How could a small protein cover a surface that mixed oily side chains with positive charges? That was the problem posed by integration host factor subunit beta from Halomonas organivorans, part of a DNA-bending protein. Its site combined helices and strands, with leucines, isoleucines and phenylalanines bordered by arginines and lysines.

The target sequence was: MTKSELIEQIAMRQPELSVKDVEAAVRMILDDITDTLADGGRVEIRGFGSFSLHYREPRIGRNPKTGEPVALDGKFVPHFKPGKELREQVDASRALGY

The starting design, an 85-residue minibinder, was: MSEFSDLEIELLIKILAIAELFDEDDEEDFVEFAKDLMAYHKELYGDSPEAKRSRLVFLELFGSILKEKFGFSDEEVEKFIKENQ

Predicted starting complex, target first:
Amino acid sequence: MTKSELIEQIAMRQPELSVKDVEAAVRMILDDITDTLADGGRVEIRGFGSFSLHYREPRIGRNPKTGEPVALDGKFVPHFKPGKELREQVDASRALGY
Amino acid sequence: MSEFSDLEIELLIKILAIAELFDEDDEEDFVEFAKDLMAYHKELYGDSPEAKRSRLVFLELFGSILKEKFGFSDEEVEKFIKENQ
């Protein structure tokens, strides 16, 4: 799936909106998500997990054009956290048998 | 195939937004992020035909980003998709 195909799928769900209006709304949503993450916030998908920025330590990567080793500075990169914590909490409650 | 669940749409939108936060030098980090996400989806939803179709949809989006932002060839994208279904 491409970005354009995603926009078409969303437009099919919102027939009262033009494709141009859907594109604009999608851009606003993308900006909101990236701004939230960049500000140190968290973005969630209920029942699935969440996304945030986590610090990645300095490391040796590779130059994509030459394949040569490249020293990469430490930086914040996106990270996914599973929603297992909610499931584990429910399972722990059932198992306690108090 | 033309209809997607709310989860699929929401995750696709978030993948697009999140990809903008990786620099071109962060290819390895982006690939690891994609693999971890697919592995978690497989753990949660298994390998039903519906779950496999969803992962293919996500992997095709990851593949398009790998090609456009990180310079993957069509062959490298095909390999990535096959290895992560």

All structures and changes in binding came from computation, with nothing measured. Every substitution was made in the binder, and each mutant was compared with the parent, the best design up to that point.

We begin with Ile18Ser + His41Tyr. Ile18 had rested against the target's Phe51 and Pro78, while His41 grazed its Phe48. The mutant was predicted to bind more weakly. The pose shifted, Ser18 kept only Phe51, and Tyr41 found no lasting partner. A small polar side chain probably covered this oily patch poorly.

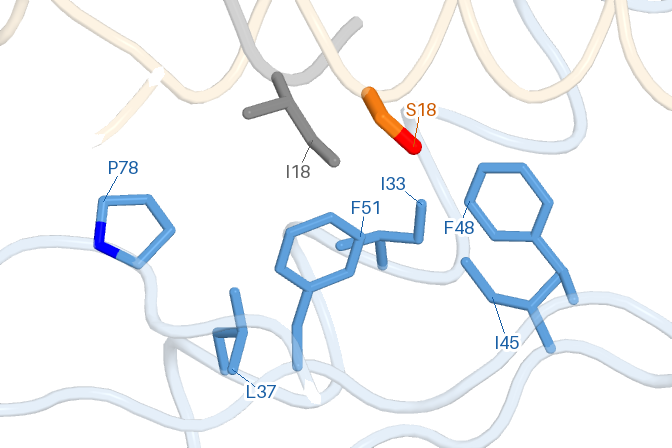
Ile18Ser near the target's Phe51 and Pro78, with the old side chain gray, the new one orange and target residues blue. Each close-up shows one of several predicted models, with close polar atoms joined by dashes; the text follows the consensus of the predictions, so the two can differ.

Leu11Met + Ile18Val changed the same isoleucine and a first-helix leucine that had touched the target's Ile45, Phe48 and Phe51. The predicted effect was strongly negative. In a shifted pose, Met11 retained only Phe48 and Val18 only Phe51. Both remained hydrophobic, so shape apparently mattered too.

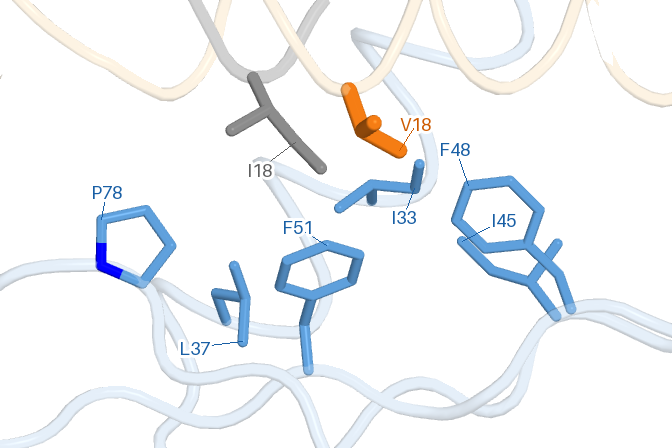
Ile18Val beside the target's Phe51 and Pro78.

Ile18Ser + Leu37Pro + Glu43Leu extended into the second helix, where binder Leu37 had met the target's Phe48, Phe51 and Phe80, and Glu43 had no regular partner. The combination was predicted to be very damaging. No reliable pose emerged, leaving the cause unresolved.

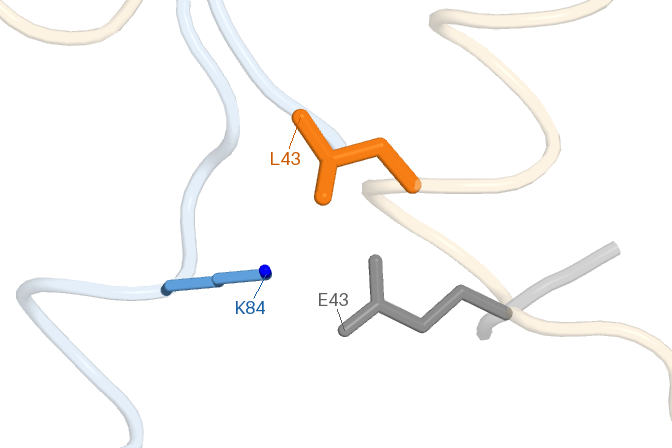
Glu43Leu near the target's Lys84, with the mutant laid onto the parent's pose.

In Ser5Tyr + Ile9Thr, the original serine had brushed the target's Arg13, and the isoleucine had packed against Ile10 and Arg13. This pair was expected to reduce affinity. Both new residues hydrogen-bonded to Arg13, but binder Phe4 lost its contacts. Exposed hydrogen bonds, which compete with water, may have been poor compensation.

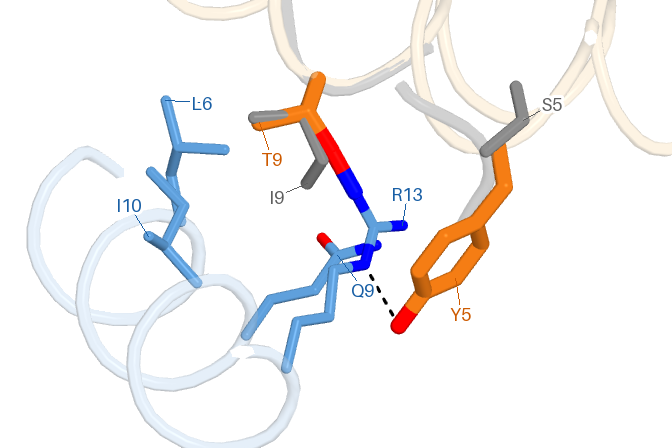
Ile9Thr and Ser5Tyr beside the target's Ile10 and Arg13.

Phe4Arg + Ser5Gln altered that serine and its neighbor, which had lain against the target's Met1 and Gln9 with a backbone hydrogen bond to Arg13. The predicted effect was negative. Arg4 made no stable contact, Gln5 only skimmed Arg13, and binder Asp6 lost its salt bridge there. A positive charge plausibly fitted badly near the target's arginine.

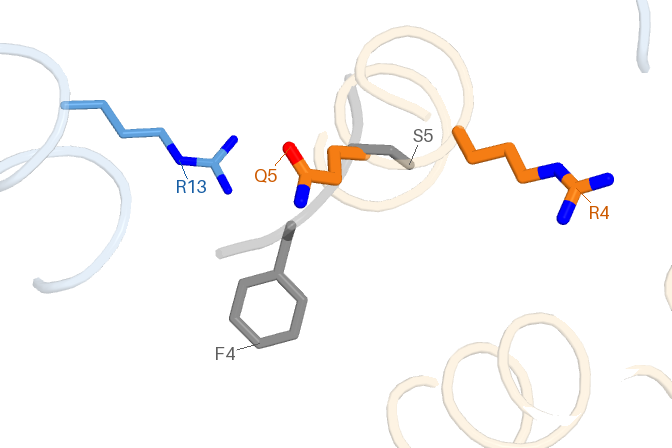
Phe4Arg and Ser5Gln near the target's Arg13, with the old binder laid onto the new pose.

Lys14Met + Leu21Asn lay along the first helix. Lys14 had packed against the target's Val43, Ile45 and Phe51, and Leu21 against its Thr34, Leu37 and Pro78. The mutant was predicted to bind much more tightly and became the parent. Met14 added Ile33 to the lysine's partners, while Asn21 kept the leucine's and hydrogen-bonded to the Thr34 backbone. Removing a charge from an oily pocket was a likely benefit, although neither substitution was tested alone.

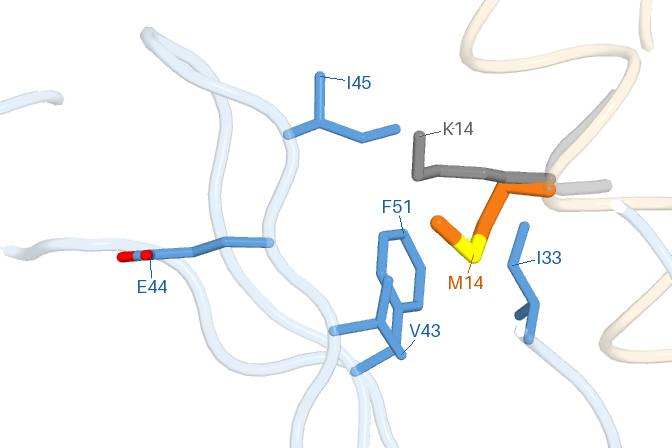
Lys14Met among the target's Ile33, Val43, Ile45 and Phe51.

Next came Phe4Leu + Asp36Glu + Leu37Pro. Phe4 had contacted the target's Met1, Gln9 and Arg13, Asp36 nothing consistently, and binder Leu37 the three phenylalanines. The set was expected to reduce affinity sharply. Leu4 lost Gln9, Glu36 reached Phe80, and Pro37 lost Phe51. First-helix contacts with the target's Met1 and Ile10 also disappeared, suggesting a looser fit there.

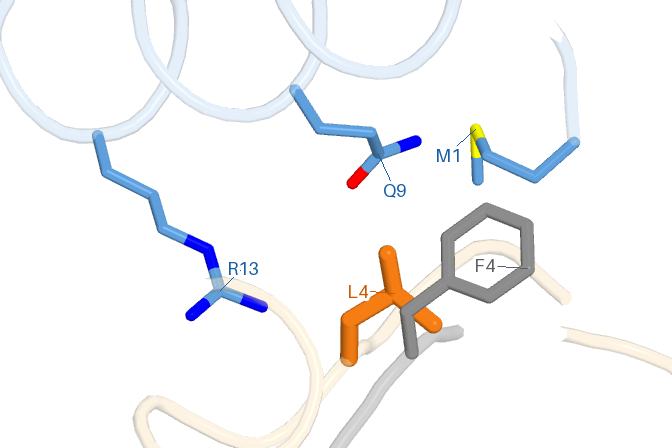
Phe4Leu beside the target's Met1, Gln9 and Arg13.

Phe4Leu + Asn21Glu + Tyr40Ser revisited Phe4 and the asparagine bonded to the target's Thr34. Tyr40 had hydrogen-bonded to the Phe48 backbone and touched Phe48, Phe80, Pro82 and Arg87. These substitutions were predicted to be tolerated, with little change, and the parent stayed. Leu4 preserved its predecessor's contacts, Glu21 lost Thr34, and Ser40 touched only Phe80. Neither side-chain hydrogen bond seemed essential, although binder Leu11 regaining Phe51 may have compensated.

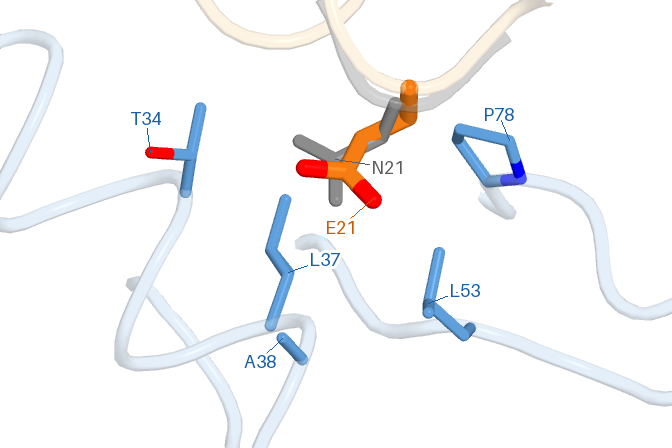
Asn21Glu near the target's Thr34, Leu37 and Pro78.

With Ile18Trp + Gly46Leu we return to the isoleucine against the target's Phe51 and Pro78, together with a loop glycine lacking steady contacts. The predicted effect was severely negative. The complex could not be modelled with confidence. Tryptophan may have crowded the interface, or leucine strained the loop.

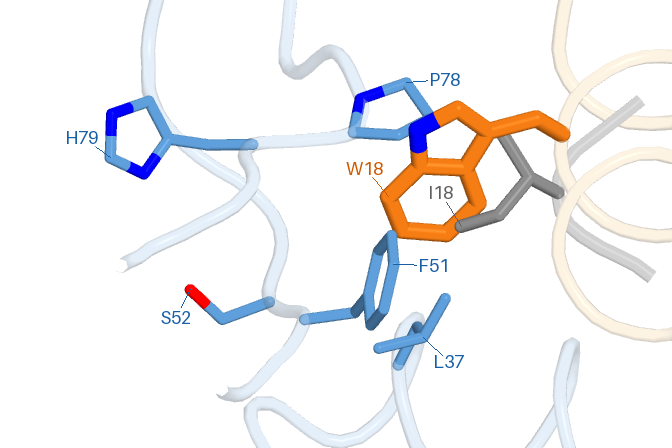
Ile18Trp near the target's Phe51 and Pro78.

Glu32Leu + Tyr45Gln replaced a glutamate paired with the target's Arg59 and a tyrosine resting on its Phe48. Binding was predicted to be far weaker. Neither replacement held a contact. Binder Glu28 took over Arg59, but this apparently did not offset the combined losses.

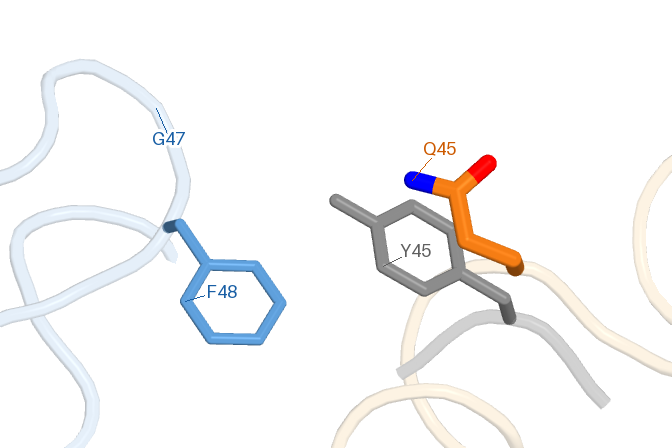
Tyr45Gln beside the target's Gly47 and Phe48.

Ser2Arg + Leu37Phe + Phe72Met spanned the binder. Ser2 had touched the target's Arg13, Leu37 its phenylalanine cluster, and Phe72 its Pro64 and Lys65. This mutant was expected to lose considerable affinity. Arg2 only grazed Gln9, Phe37 kept just Phe48, and Met72 had no steady partner. Packing thinned at every changed position, so the blame could have been shared.

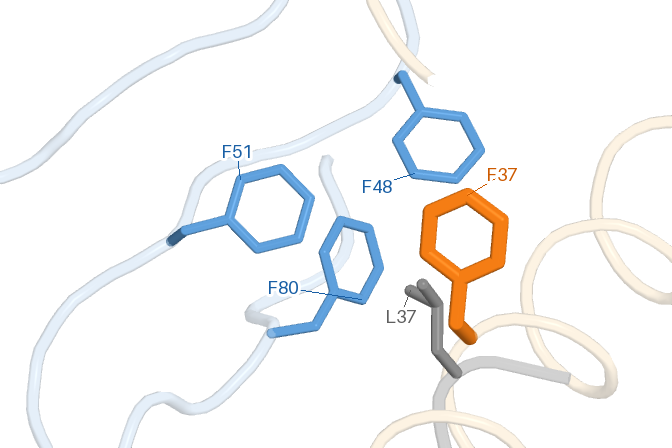
Leu37Phe facing the target's Phe48, Phe51 and Phe80.

In Tyr45Phe + Phe70Asp, the tyrosine had contacted the target's Phe48, and the Phe70 backbone had hydrogen-bonded to its Lys65. The pair was predicted to be highly damaging. Phe45 switched to Val90, Asp70 kept the backbone bond, and binder Asn21 lost contacts. These changes offered no clear explanation for so large an effect.

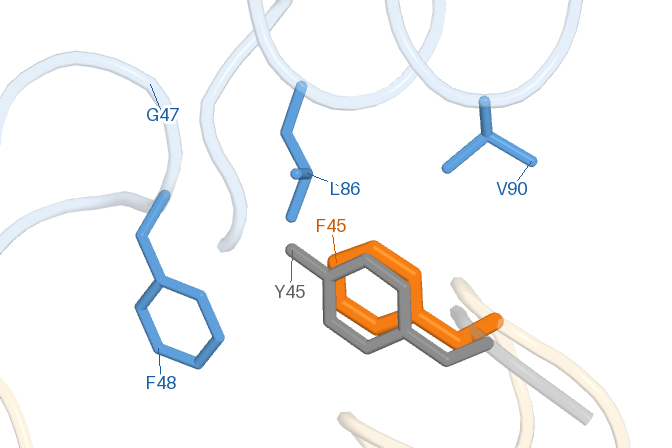
Tyr45Phe near the target's Phe48 and Val90.

Leu12Pro + Ile13Val + Met14Arg changed consecutive first-helix residues. Leu12 had touched the target's Met1 and Leu6, Ile13 its Ile10, and Met14 the pocket around Ile33 and Val43. The predicted effect was large and negative. No dependable pose was found. Proline could have broken the helix, while arginine would have returned charge to the pocket.

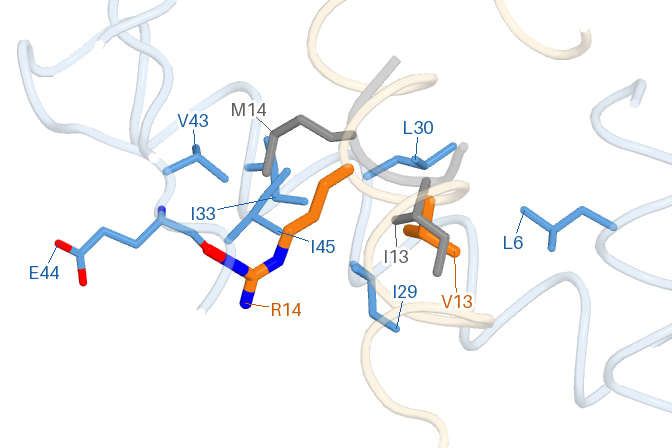
Met14Arg and Ile13Val near the target's Leu6, Ile33, Val43 and Ile45.

Asp36Glu + Leu37Pro + His41Tyr all lay in the second helix. Asp36 had lacked a partner, binder Leu37 had met the phenylalanine cluster, and His41 had only brushed the target's Phe48. The trio was predicted to be advantageous and became the parent. Glu36 touched Phe80, Pro37 touched Phe48 and Phe80, and Tyr41 packed against Phe48. Binder Tyr40 and Glu43 also engaged the target's Lys84, perhaps because the helix settled differently. Each substitution had appeared in a mutant predicted to be weaker, so the benefit seemed to depend on the combination.

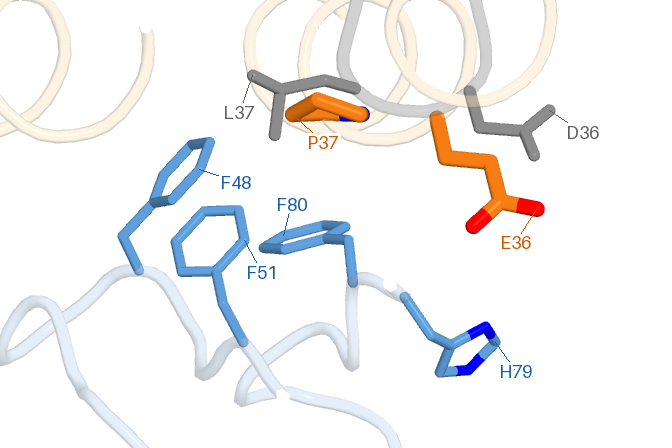
Leu37Pro and Asp36Glu beside the target's Phe48, Phe51 and Phe80.

Phe22Tyr + Glu28Asp + Glu43Asp altered residues that had met, respectively, the target's Pro78, its Pro64 and Leu72, and its Lys84, the last through a salt bridge. Affinity was expected to fall steeply. The model gave no trustworthy pose. Shorter acids may have fallen short of their partners, or the added hydroxyl fitted poorly.

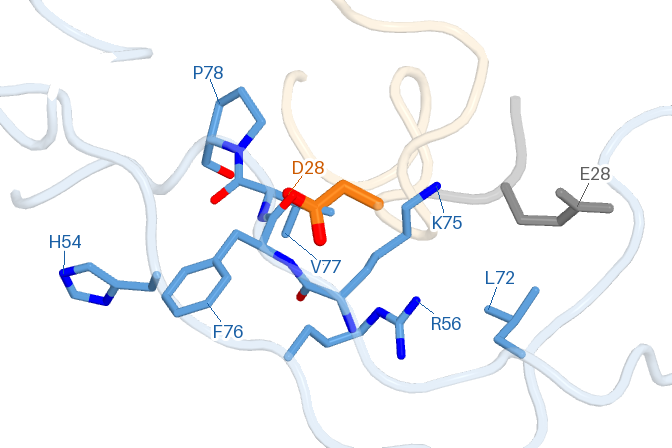
Glu28Asp near the target's Arg56, Leu72 and Lys75, with the mutant laid onto the parent's pose.

In Leu12Gln + Pro37Met, the leucine had lain against the target's Met1 and Leu6, and the proline against its Phe48 and Phe80. The mutant was predicted to bind much more weakly. Gln12 kept both partners but brought a polar amide to them. Met37 touched only Phe51, and binder Tyr40 lost its hydrogen bond to Lys84, suggesting that the second helix had shifted.

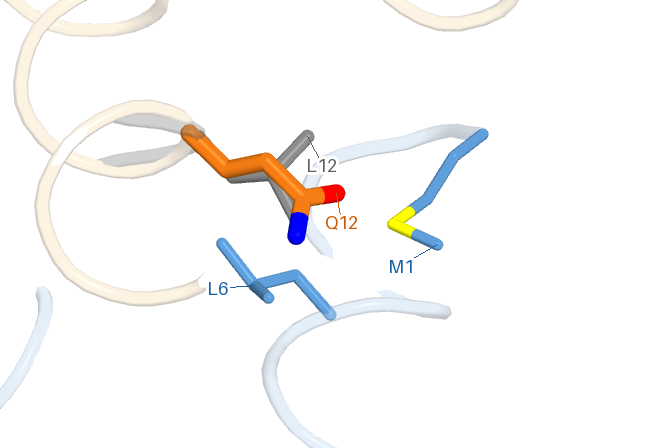
Leu12Gln beside the target's Met1 and Leu6.

The best design therefore carried Lys14Met + Leu21Asn + Asp36Glu + Leu37Pro + His41Tyr. It had a confidently modelled interface and was predicted to bind far more tightly than the start.

Its sequence was: MSEFSDLEIELLIMILAIAENFDEDDEEDFVEFAKEPMAYYKELYGDSPEAKRSRLVFLELFGSILKEKFGFSDEEVEKFIKENQ

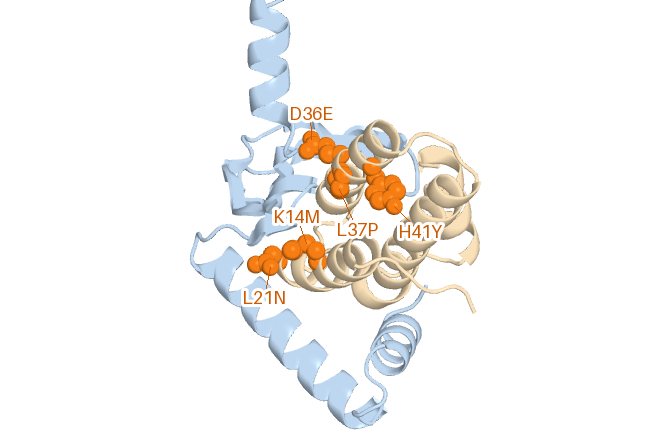
The final complex, with the target pale blue, the binder pale orange and side chains differing from the start as orange spheres.

What did this target want? The predictions favored a hydrophobic first helix, with binder Leu11 on the target's Ile45 and Phe48, Leu12 on Met1 and Leu6, Met14 in the Ile33 pocket, and Ile18 on Phe51 and Pro78. Binder position 21 accepted polar side chains. In the second helix, they favored Glu36, Pro37 and Tyr41 together against the target's Phe48 and Phe80. Around this core, the binder's acidic Asp6, Asp23, Asp26, Asp29 and Glu43 met the target's arginines and lysines.

Although substitutions always came in groups, the predictions argued against resizing binder Ile18, disrupting the first helix, shortening the glutamates at 28 and 43, or putting positive charge in the oily pocket or near the target's Arg13.